The surface this nanobody covers is largely helical and greasy, with leucines, valines and a tryptophan set among small alanines, and arginine adding some positive charge. It belongs to a DUF4267 domain-containing protein from Acidimicrobiales. All the structures and binding outcomes described here come from computation, not from measurement.

Target sequence: MSHSRFALWSAGVVGVTRALTGLWFAAAPRRPAETWVGRDDATTLTLVRGIGGRDLAIGAGTLTALVRGDAVWPGLAASVASDLSDAVSGVVSLSGEHRTKTLAYAGGFTAIGAGALASALADRR

Starting nanobody: QVQLQESGGGLVQAGGSLRLSCAASGRTDGNLIMAWFRQTPGKEREFVAAIALDLGATLYADSVKGRLTISRGNAKNTVSLQMNVLKPDDTAVYYCAAFVVLPSGFRIYWGQGTQVTVSS

This is the structural model for those sequences.
């Protein structure tokens, strides 16, 4: 598979995943807040909605670039940065199962996204 | 610019089944994801399920796994939600949503909702 085809496929997958998760967290934050943070007070719900908005923006931006035929690496880079930030935040601020869950998922998505980003950057050359 | 038409709601006995449907019409080029949410009066909106239309990939809330199934419908830009082994706790207004991406940007469209009532 060529780097261009893999990078575009990866951008589609990342974009859809981000848009879907972002929409979920922004529109219905209570369950995500309980699952990922272990709290559902108003402050926590507000922050989870914010994370949803962030992910939705990244996903929507990446998909819009893909549809327009524009470069997809900026959206992929934003996605990697956000996942890394989530993983670091989880290690620093969470404990127990919530820390472990956040690190596993955010860390995993960071690694997958880094591979996709590397492919997209290689295509620029 | 996109209209969502939900159908299939109604009254059913606990343990029964319903199939909800949602069709997107209008400027549906770029319709990539369709999803179901639900809300009971006085409670927070809850995510139910979503599907990526091109890939068929699905995502479910833990509370509905194994009982509710989202799938692509027979017509383009149509999804259904098969609801089995219904419980009184499933009583809610079910909303369809569509995520549409075009070169001009993206939009999220919501349906009007369809009532599902599960009697004990």
């Amino acid at each position: 598979m060529s780097h261009s085809r893999f990078a575009l496929w990866s951008a589609g997958v990342v974009g859809v995943t981000r848009a879907l998760t972002g929409l979920w967290f922004a529109a219905a934050p209570r369950r995500p807040a309980e699952t990922w943070v272990g709290r559902d007070d108003a402050t926590t719900l507000t922050l989870v909605r914010g994370i949803g908005g962030r992910d939705l923006a990244i996903g929507a931006g990446t998909l819009t670039a893909l549809v327009r035929g524009d470069a997809v690496w900026p959206g992929l880079a934003a996605s990697v940065a956000s996942d890394l930030s989530d993983a670091v935040s989880g290690v620093v601020s969470l404990s127990g199962e919530h820390r472990t869950k956040t690190l596993a998922y955010a860390g995993g998505f960071t690694a997958i996204g880094a591979g996709a980003l590397a492919s997209a950057l290689a295509d620029r050359r | 610019q996109v209209q969502l038409q939900e159908s299939g709601g109604g009254l059913v006995q606990a343990g029964g089944s319903l199939r909800l449907s949602c069709a997107a019409s209008g400027r549906t080029d770029g319709n990539l994801i369709m999803a179901w949410f639900r809300q009971t009066p006085g409670k927070e909106r809850e995510f139910v399920a979503a599907i990526a239309l091109d890939l068929g990939a699905t995502l479910y809330a833990d509370s509905v796994k194994g009982r509710l199934t989202i799938s692509r419908g027979n017509a383009k830009n149509t999804v259904s939600l098969q609801m089995n082994v219904l419980k009184p706790d499933d009583t809610a207004v079910y909303y369809c949503a569509a995520f549409v991406v075009l070169p001009s940007g993206f939009r999220i469209y919501w349906g009007q909702g369809t009532q599902v009532t599960v009697s004990s």

Residues are numbered sequentially along each chain, not by an antibody scheme. The starting nanobody uses its framework as well as its three binding loops, CDR1, CDR2 and CDR3. Its framework residues Phe37, Phe47 and Trp110 gather around the target's Leu23, Trp24, Ala27 and Ala28, while its Glu44 and Glu46 form salt bridges with target arginines. The loops cover the target's helices around Leu20 and Ala60.

The first design combines Ile33Ala and Pro103Leu, and it is predicted to bind worse than the start. Ile33, in CDR1, normally rests on the target's Val16 and Leu20, and Pro103, in CDR3, makes a backbone hydrogen bond to the target's Arg68. The variant cannot be placed reliably, so its contacts are unknown. Alanine may be too short to cover the hydrophobic patch, but either mutation could be responsible.

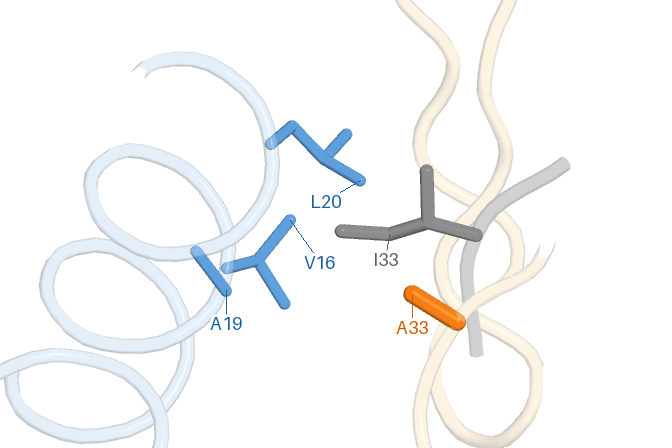
Ile33Ala beside the target's Val16, Ala19 and Leu20, with the old side chain in gray, the new one in orange and target residues in blue. The close-ups each come from a single predicted structure, whose polar contacts are dashed; only those that persist from model to model count as bonds in the text.

With Ile33Val and Pro103Ser at the same positions, predicted binding is improved. Valine keeps the contact with the target's Leu20 but lets go of Val16, and serine finds no lasting partner. The binder's Leu59 gains the target's Thr21, while its Glu46 loses a salt bridge to target Arg31 and its Phe106 leaves target Ala60. These contacts do not readily explain the gain. Both mutations are carried forward.

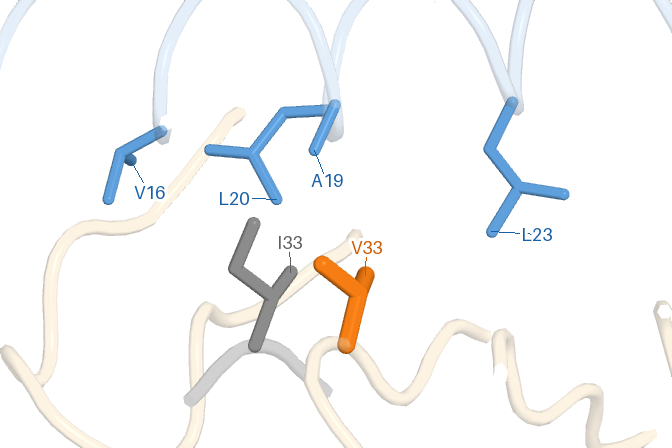
Ile33Val with the target's Val16, Ala19, Leu20 and Leu23.

Leu59Phe, in CDR2, is far inferior by the score to the best design so far. The leucine lies across the target's Leu20, Thr21 and Trp24, whereas the phenylalanine variant has no dependable binding position. Both side chains are hydrophobic, so the likely problem is shape: a broad, rigid ring may not fit where a branched chain does.

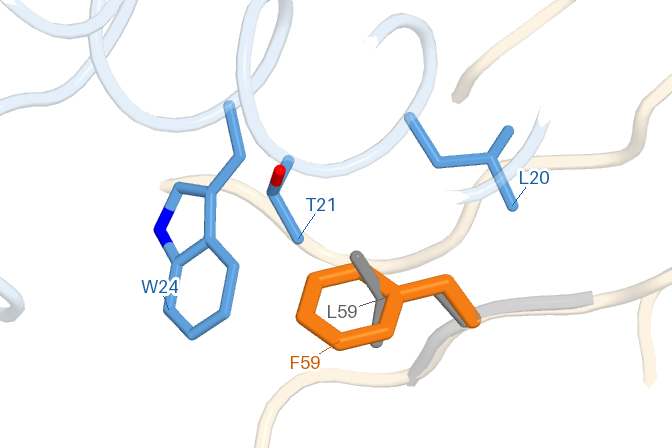
Leu59Phe laid onto the earlier design's pose, near the target's Leu20, Thr21 and Trp24.

Predicted affinity is much lower with Val33Trp. Valine sits against the target's Leu20, and with tryptophan in its place the arrangement of the complex becomes uncertain. This position accommodates isoleucine and valine, which suggests room for a modest aliphatic group but not for a double ring.

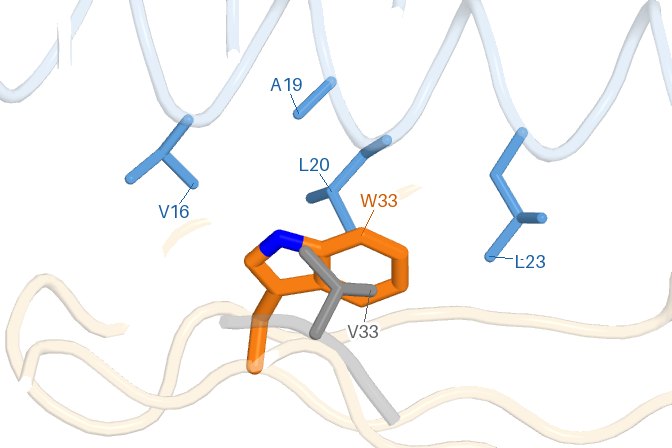
Val33Trp among the target's Val16, Ala19, Leu20 and Leu23.

Phe99Arg, in CDR3, sharply reduces predicted binding. The phenylalanine leans on the target's Leu56 and Ala60, and no trustworthy complex emerges with arginine. Neither of those target side chains can compensate for a charge, so arginine would probably give up its surrounding water for little in return.

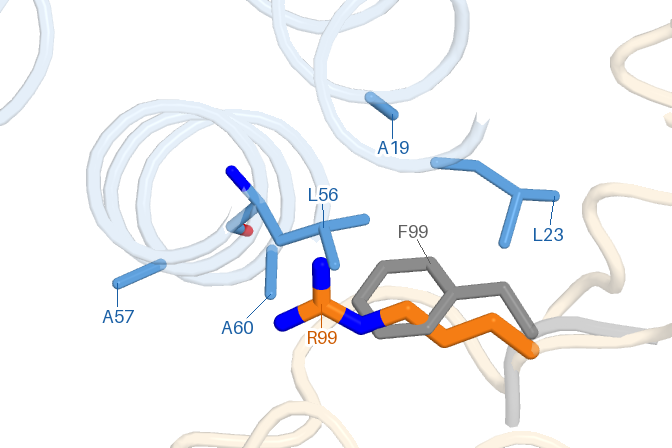
Phe99Arg superimposed on the earlier design's pose, with target residues including Leu23, Leu56 and Ala60.

A design pairing Ala52Pro with Thr58Val, both in CDR2, is predicted to bind far worse. Before the change, Ala52 contacts the target's Val16 and Thr58 only grazes the target's Leu20. Afterward, the binder's placement is unresolved. Proline restricts the backbone and removes an amide hydrogen, so it may distort the loop, though its effect cannot be separated from the valine's.

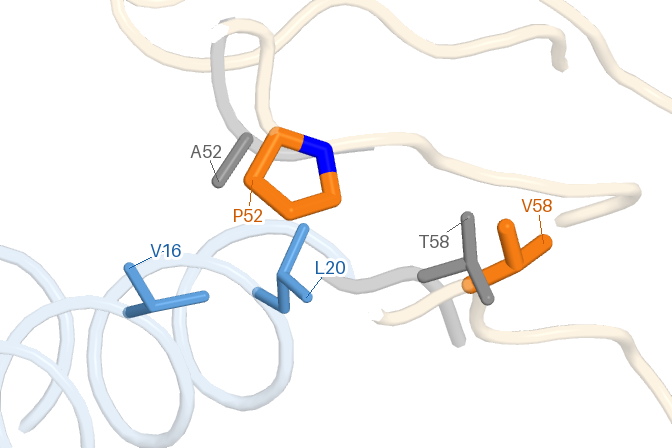
Ala52Pro and Thr58Val beside the target's Val16 and Leu20.

Ile51Leu together with Thr58Tyr is inferior by the score. Position 51 brushes the target's Leu20 with either side chain, while tyrosine loses the threonine's faint contact with it. Elsewhere, the binder's Glu46, Val101 and Ser103 pick up the target's Arg31, Leu63 and Arg68, respectively, and its Leu32, Leu59 and Phe106 lose the target's Leu63, Thr21 and Ala57. The interface appears to shift, and a new salt bridge and hydrogen bond are not enough to make the trade favorable.

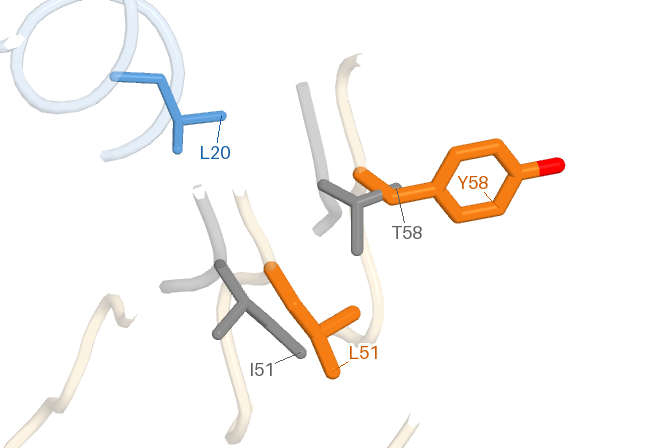
Ile51Leu and Thr58Tyr near the target's Leu20.

When Val33Ala is combined with Leu55Val, predicted affinity is far lower. Val33 had covered the target's Leu20, and Leu55, in CDR2, had reached the target's Gly12 and Val16. The variant settles into no clear position. Both mutations shorten a hydrophobic side chain and may leave gaps, particularly over a glycine, which has no side chain to meet the binder halfway.

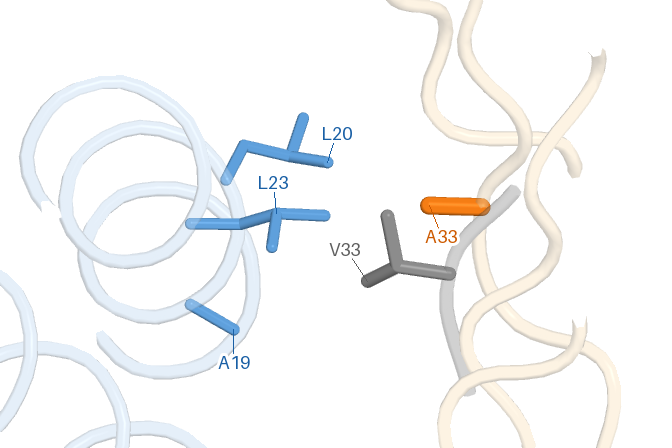
Val33Ala with the target's Ala19, Leu20 and Leu23.

The next design carries Ile51Val and Leu59Tyr, and predicted binding is greatly reduced. Ile51 has only a glancing contact with the target's Leu20, while Leu59 engages the target's Leu20, Thr21 and Trp24. The new contacts cannot be read with confidence. Tyrosine is the likelier cause, given how phenylalanine alone fares at that position, but the valine may contribute.

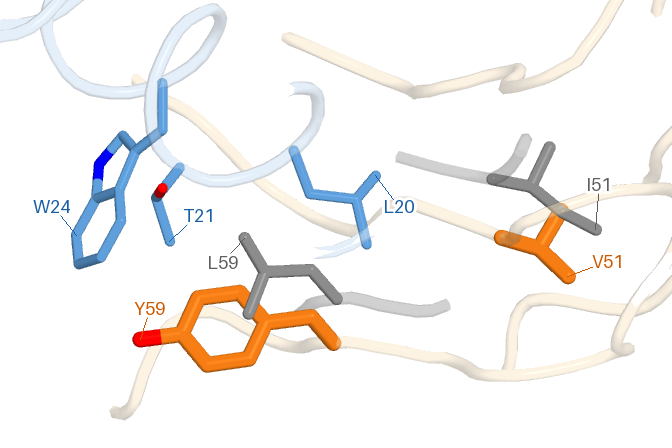
Leu59Tyr and Ile51Val near the target's Leu20, Thr21 and Trp24.

Ala57Gly, in the binder's CDR2, is superior by the score and becomes part of the best design so far. Alanine and glycine both just skim the target's Val16 and Leu20. Farther away, the binder's Leu32 trades the target's Leu63 for Ala60. Glycine permits backbone angles that alanine disfavors and may let the loop settle more comfortably, although the local contacts offer no explanation.

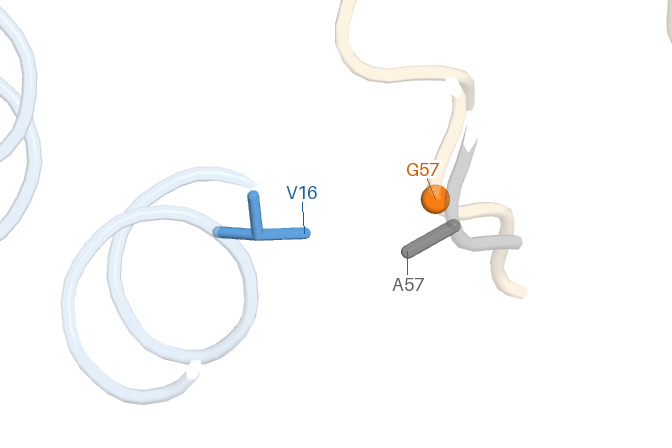
The binder's Ala57Gly beside the target's Val16.

With Leu55Asn and Ile108Ala, the nanobody is predicted to bind much worse. Leu55 had covered the target's Gly12 and Val16, and Ile108, in CDR3, the target's Leu23. No convincing placement remains. One mutation brings a polar amide to a nonpolar patch and the other cuts a side chain down to a methyl group, so each plausibly costs hydrophobic packing.

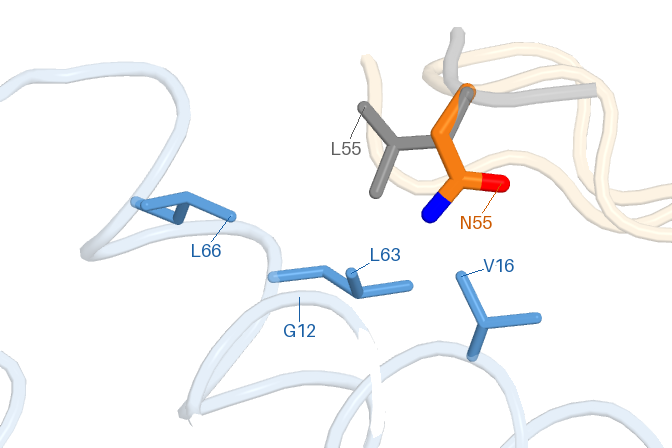
Leu55Asn laid onto the earlier design's pose, with the target's Gly12, Val16, Leu63 and Leu66.

Phe99Val and Phe106Leu, both in CDR3, give higher predicted affinity. Position 99 keeps the target's Leu56 and exchanges Ala60 for Leu23, while position 106 moves from the target's Ala57 to Leu56. The binder's Ile108 now reaches that same leucine. Three branched side chains thus gather around target Leu56, perhaps fitting more snugly than the rings allowed. The credit belongs to the pair, and both mutations are kept.

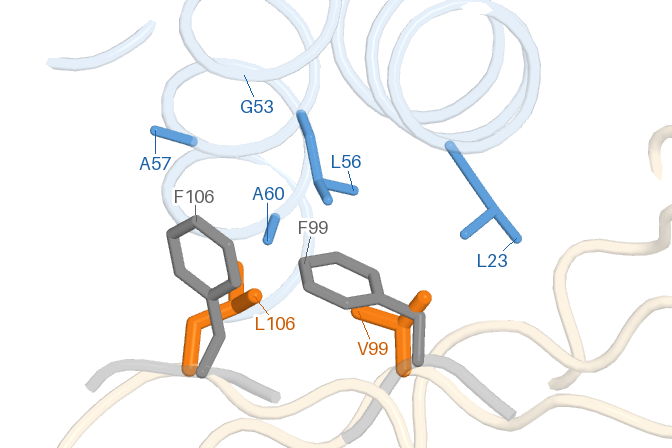
Phe99Val and Phe106Leu with the target's Leu23, Gly53, Leu56, Ala57 and Ala60.

Ala50Leu, in CDR2, is far inferior by the score. The alanine only just reaches the target's Leu20, and the leucine variant cannot be positioned with any certainty. A light contact does not necessarily mean there is space to fill: the extra carbons may crowd the target or the binder's own neighboring residues.

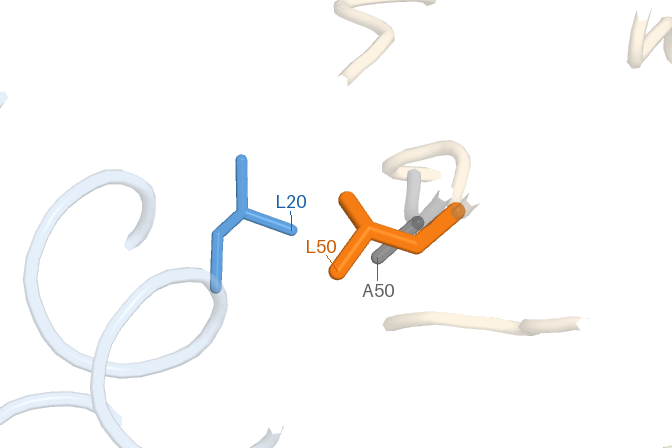
Ala50Leu next to the target's Leu20.

Predicted binding falls steeply with Asp54Leu and Leu59Trp. In the best design so far, Asp54 of CDR2 lies against the target's Val67, and Leu59 spans the target's Leu20, Thr21 and Trp24. The variant yields no well-defined complex. This fits the poor showing of phenylalanine and tyrosine at position 59, though losing the aspartate could matter too.

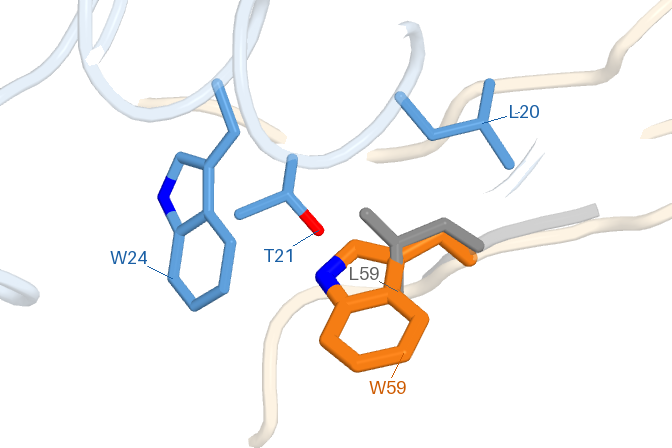
Leu59Trp beside the target's Leu20, Thr21 and Trp24.

Leu32Phe in CDR1 and Val99Ile in CDR3 make a design that is predicted to bind far worse. Both positions keep their target partners, Ala60 and Leu63 for position 32 and Leu23 and Leu56 for position 99. Elsewhere, the binder's Glu44 stops packing against target Arg30, and its Asp54 loses target Val67. The larger side chains may nudge the proteins apart, but these modest contact changes do not fully explain so large a drop.

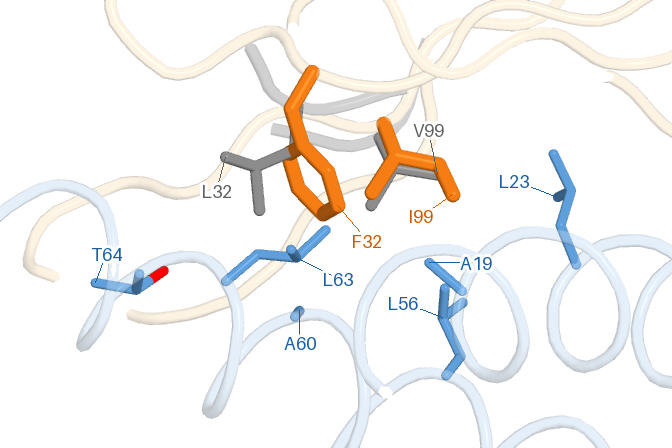
Leu32Phe and Val99Ile among target residues including Leu23, Leu56, Ala60 and Leu63.

Ala35Lys, at the end of CDR1, leaves predicted affinity much lower. Alanine makes marginal contact with the target's Leu23, and with lysine there is no reliable picture of the interface. A long, charged side chain probably finds neither room nor a polar partner here.

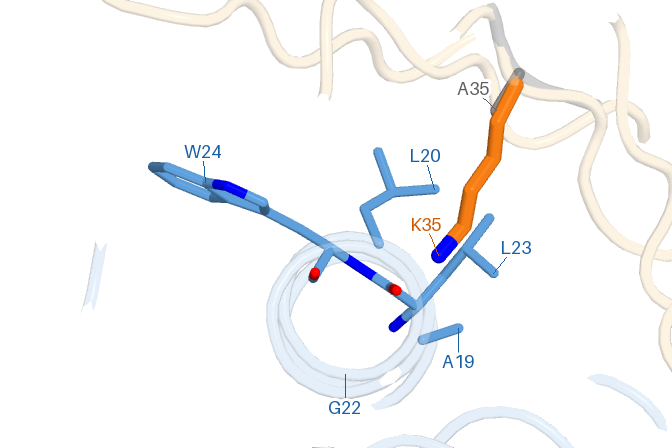
Ala35Lys overlaid on the earlier design's pose, near target residues including Leu20, Leu23 and Trp24.

With Thr58His, in CDR2, predicted binding is essentially unchanged. Histidine grazes the target's Leu20 just as threonine does, which suggests that neither side chain contributes much to the interface. The mutation is not carried forward.

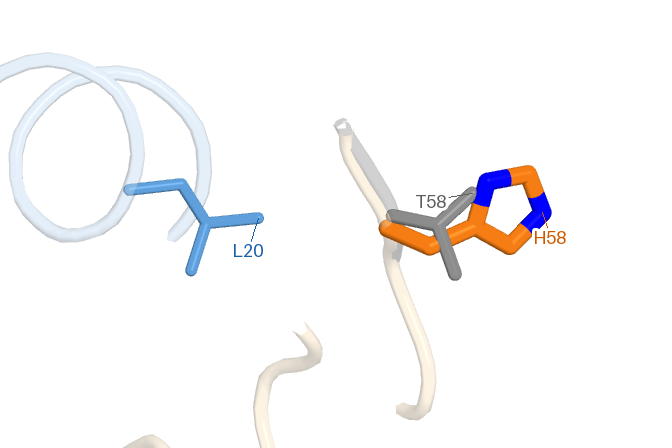
Thr58His near the target's Leu20.

The best design overall carries Ile33Val, Ala57Gly, Phe99Val, Pro103Ser and Phe106Leu. It is predicted to bind far better than the starting nanobody, and its interface is modelled with confidence.

Final nanobody: QVQLQESGGGLVQAGGSLRLSCAASGRTDGNLVMAWFRQTPGKEREFVAAIALDLGGTLYADSVKGRLTISRGNAKNTVSLQMNVLKPDDTAVYYCAAVVVLSSGLRIYWGQGTQVTVSS

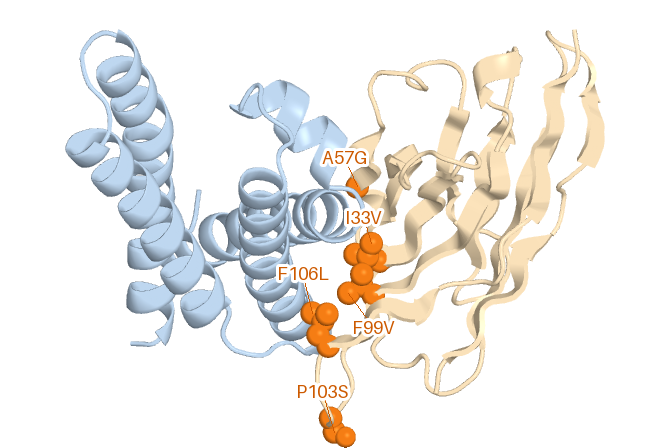
The final complex, with the target in pale blue, the binder in pale orange and the side chains that differ from the start as orange spheres.

For this target, the predictions favor compact, mostly aliphatic side chains fitted closely to the helices. In CDR3, the binder's Val99, Leu106 and Ile108 surround the target's Leu56, with Val99 and Ile108 also reaching target Leu23. In the other loops, they favor Leu32 against the target's Ala60 and Leu63, Val33 against its Leu20, Ala52 and Leu55 around its Val16, and Leu59 across its Leu20, Thr21 and Trp24. The framework supplies the aromatic contacts, through Phe37, Phe47 and Trp110, along with a salt bridge from Glu44 to target Arg30 and a hydrogen bond from Arg45 to the backbone of target Ala27, although no design tests those positions.

The predictions disfavor aromatic rings at binder positions 33 and 59, extra bulk at 50, and long, positively charged side chains at 35 and 99. Paired mutations also argue, less firmly, against alanine at 33 or 108, a shorter or polar residue at 55, proline at 52, and enlarging 32 and 99 together. The favored binder keeps positions 35, 50 and 57 small and meets the target's leucines and valines with branched hydrophobic side chains of similar size.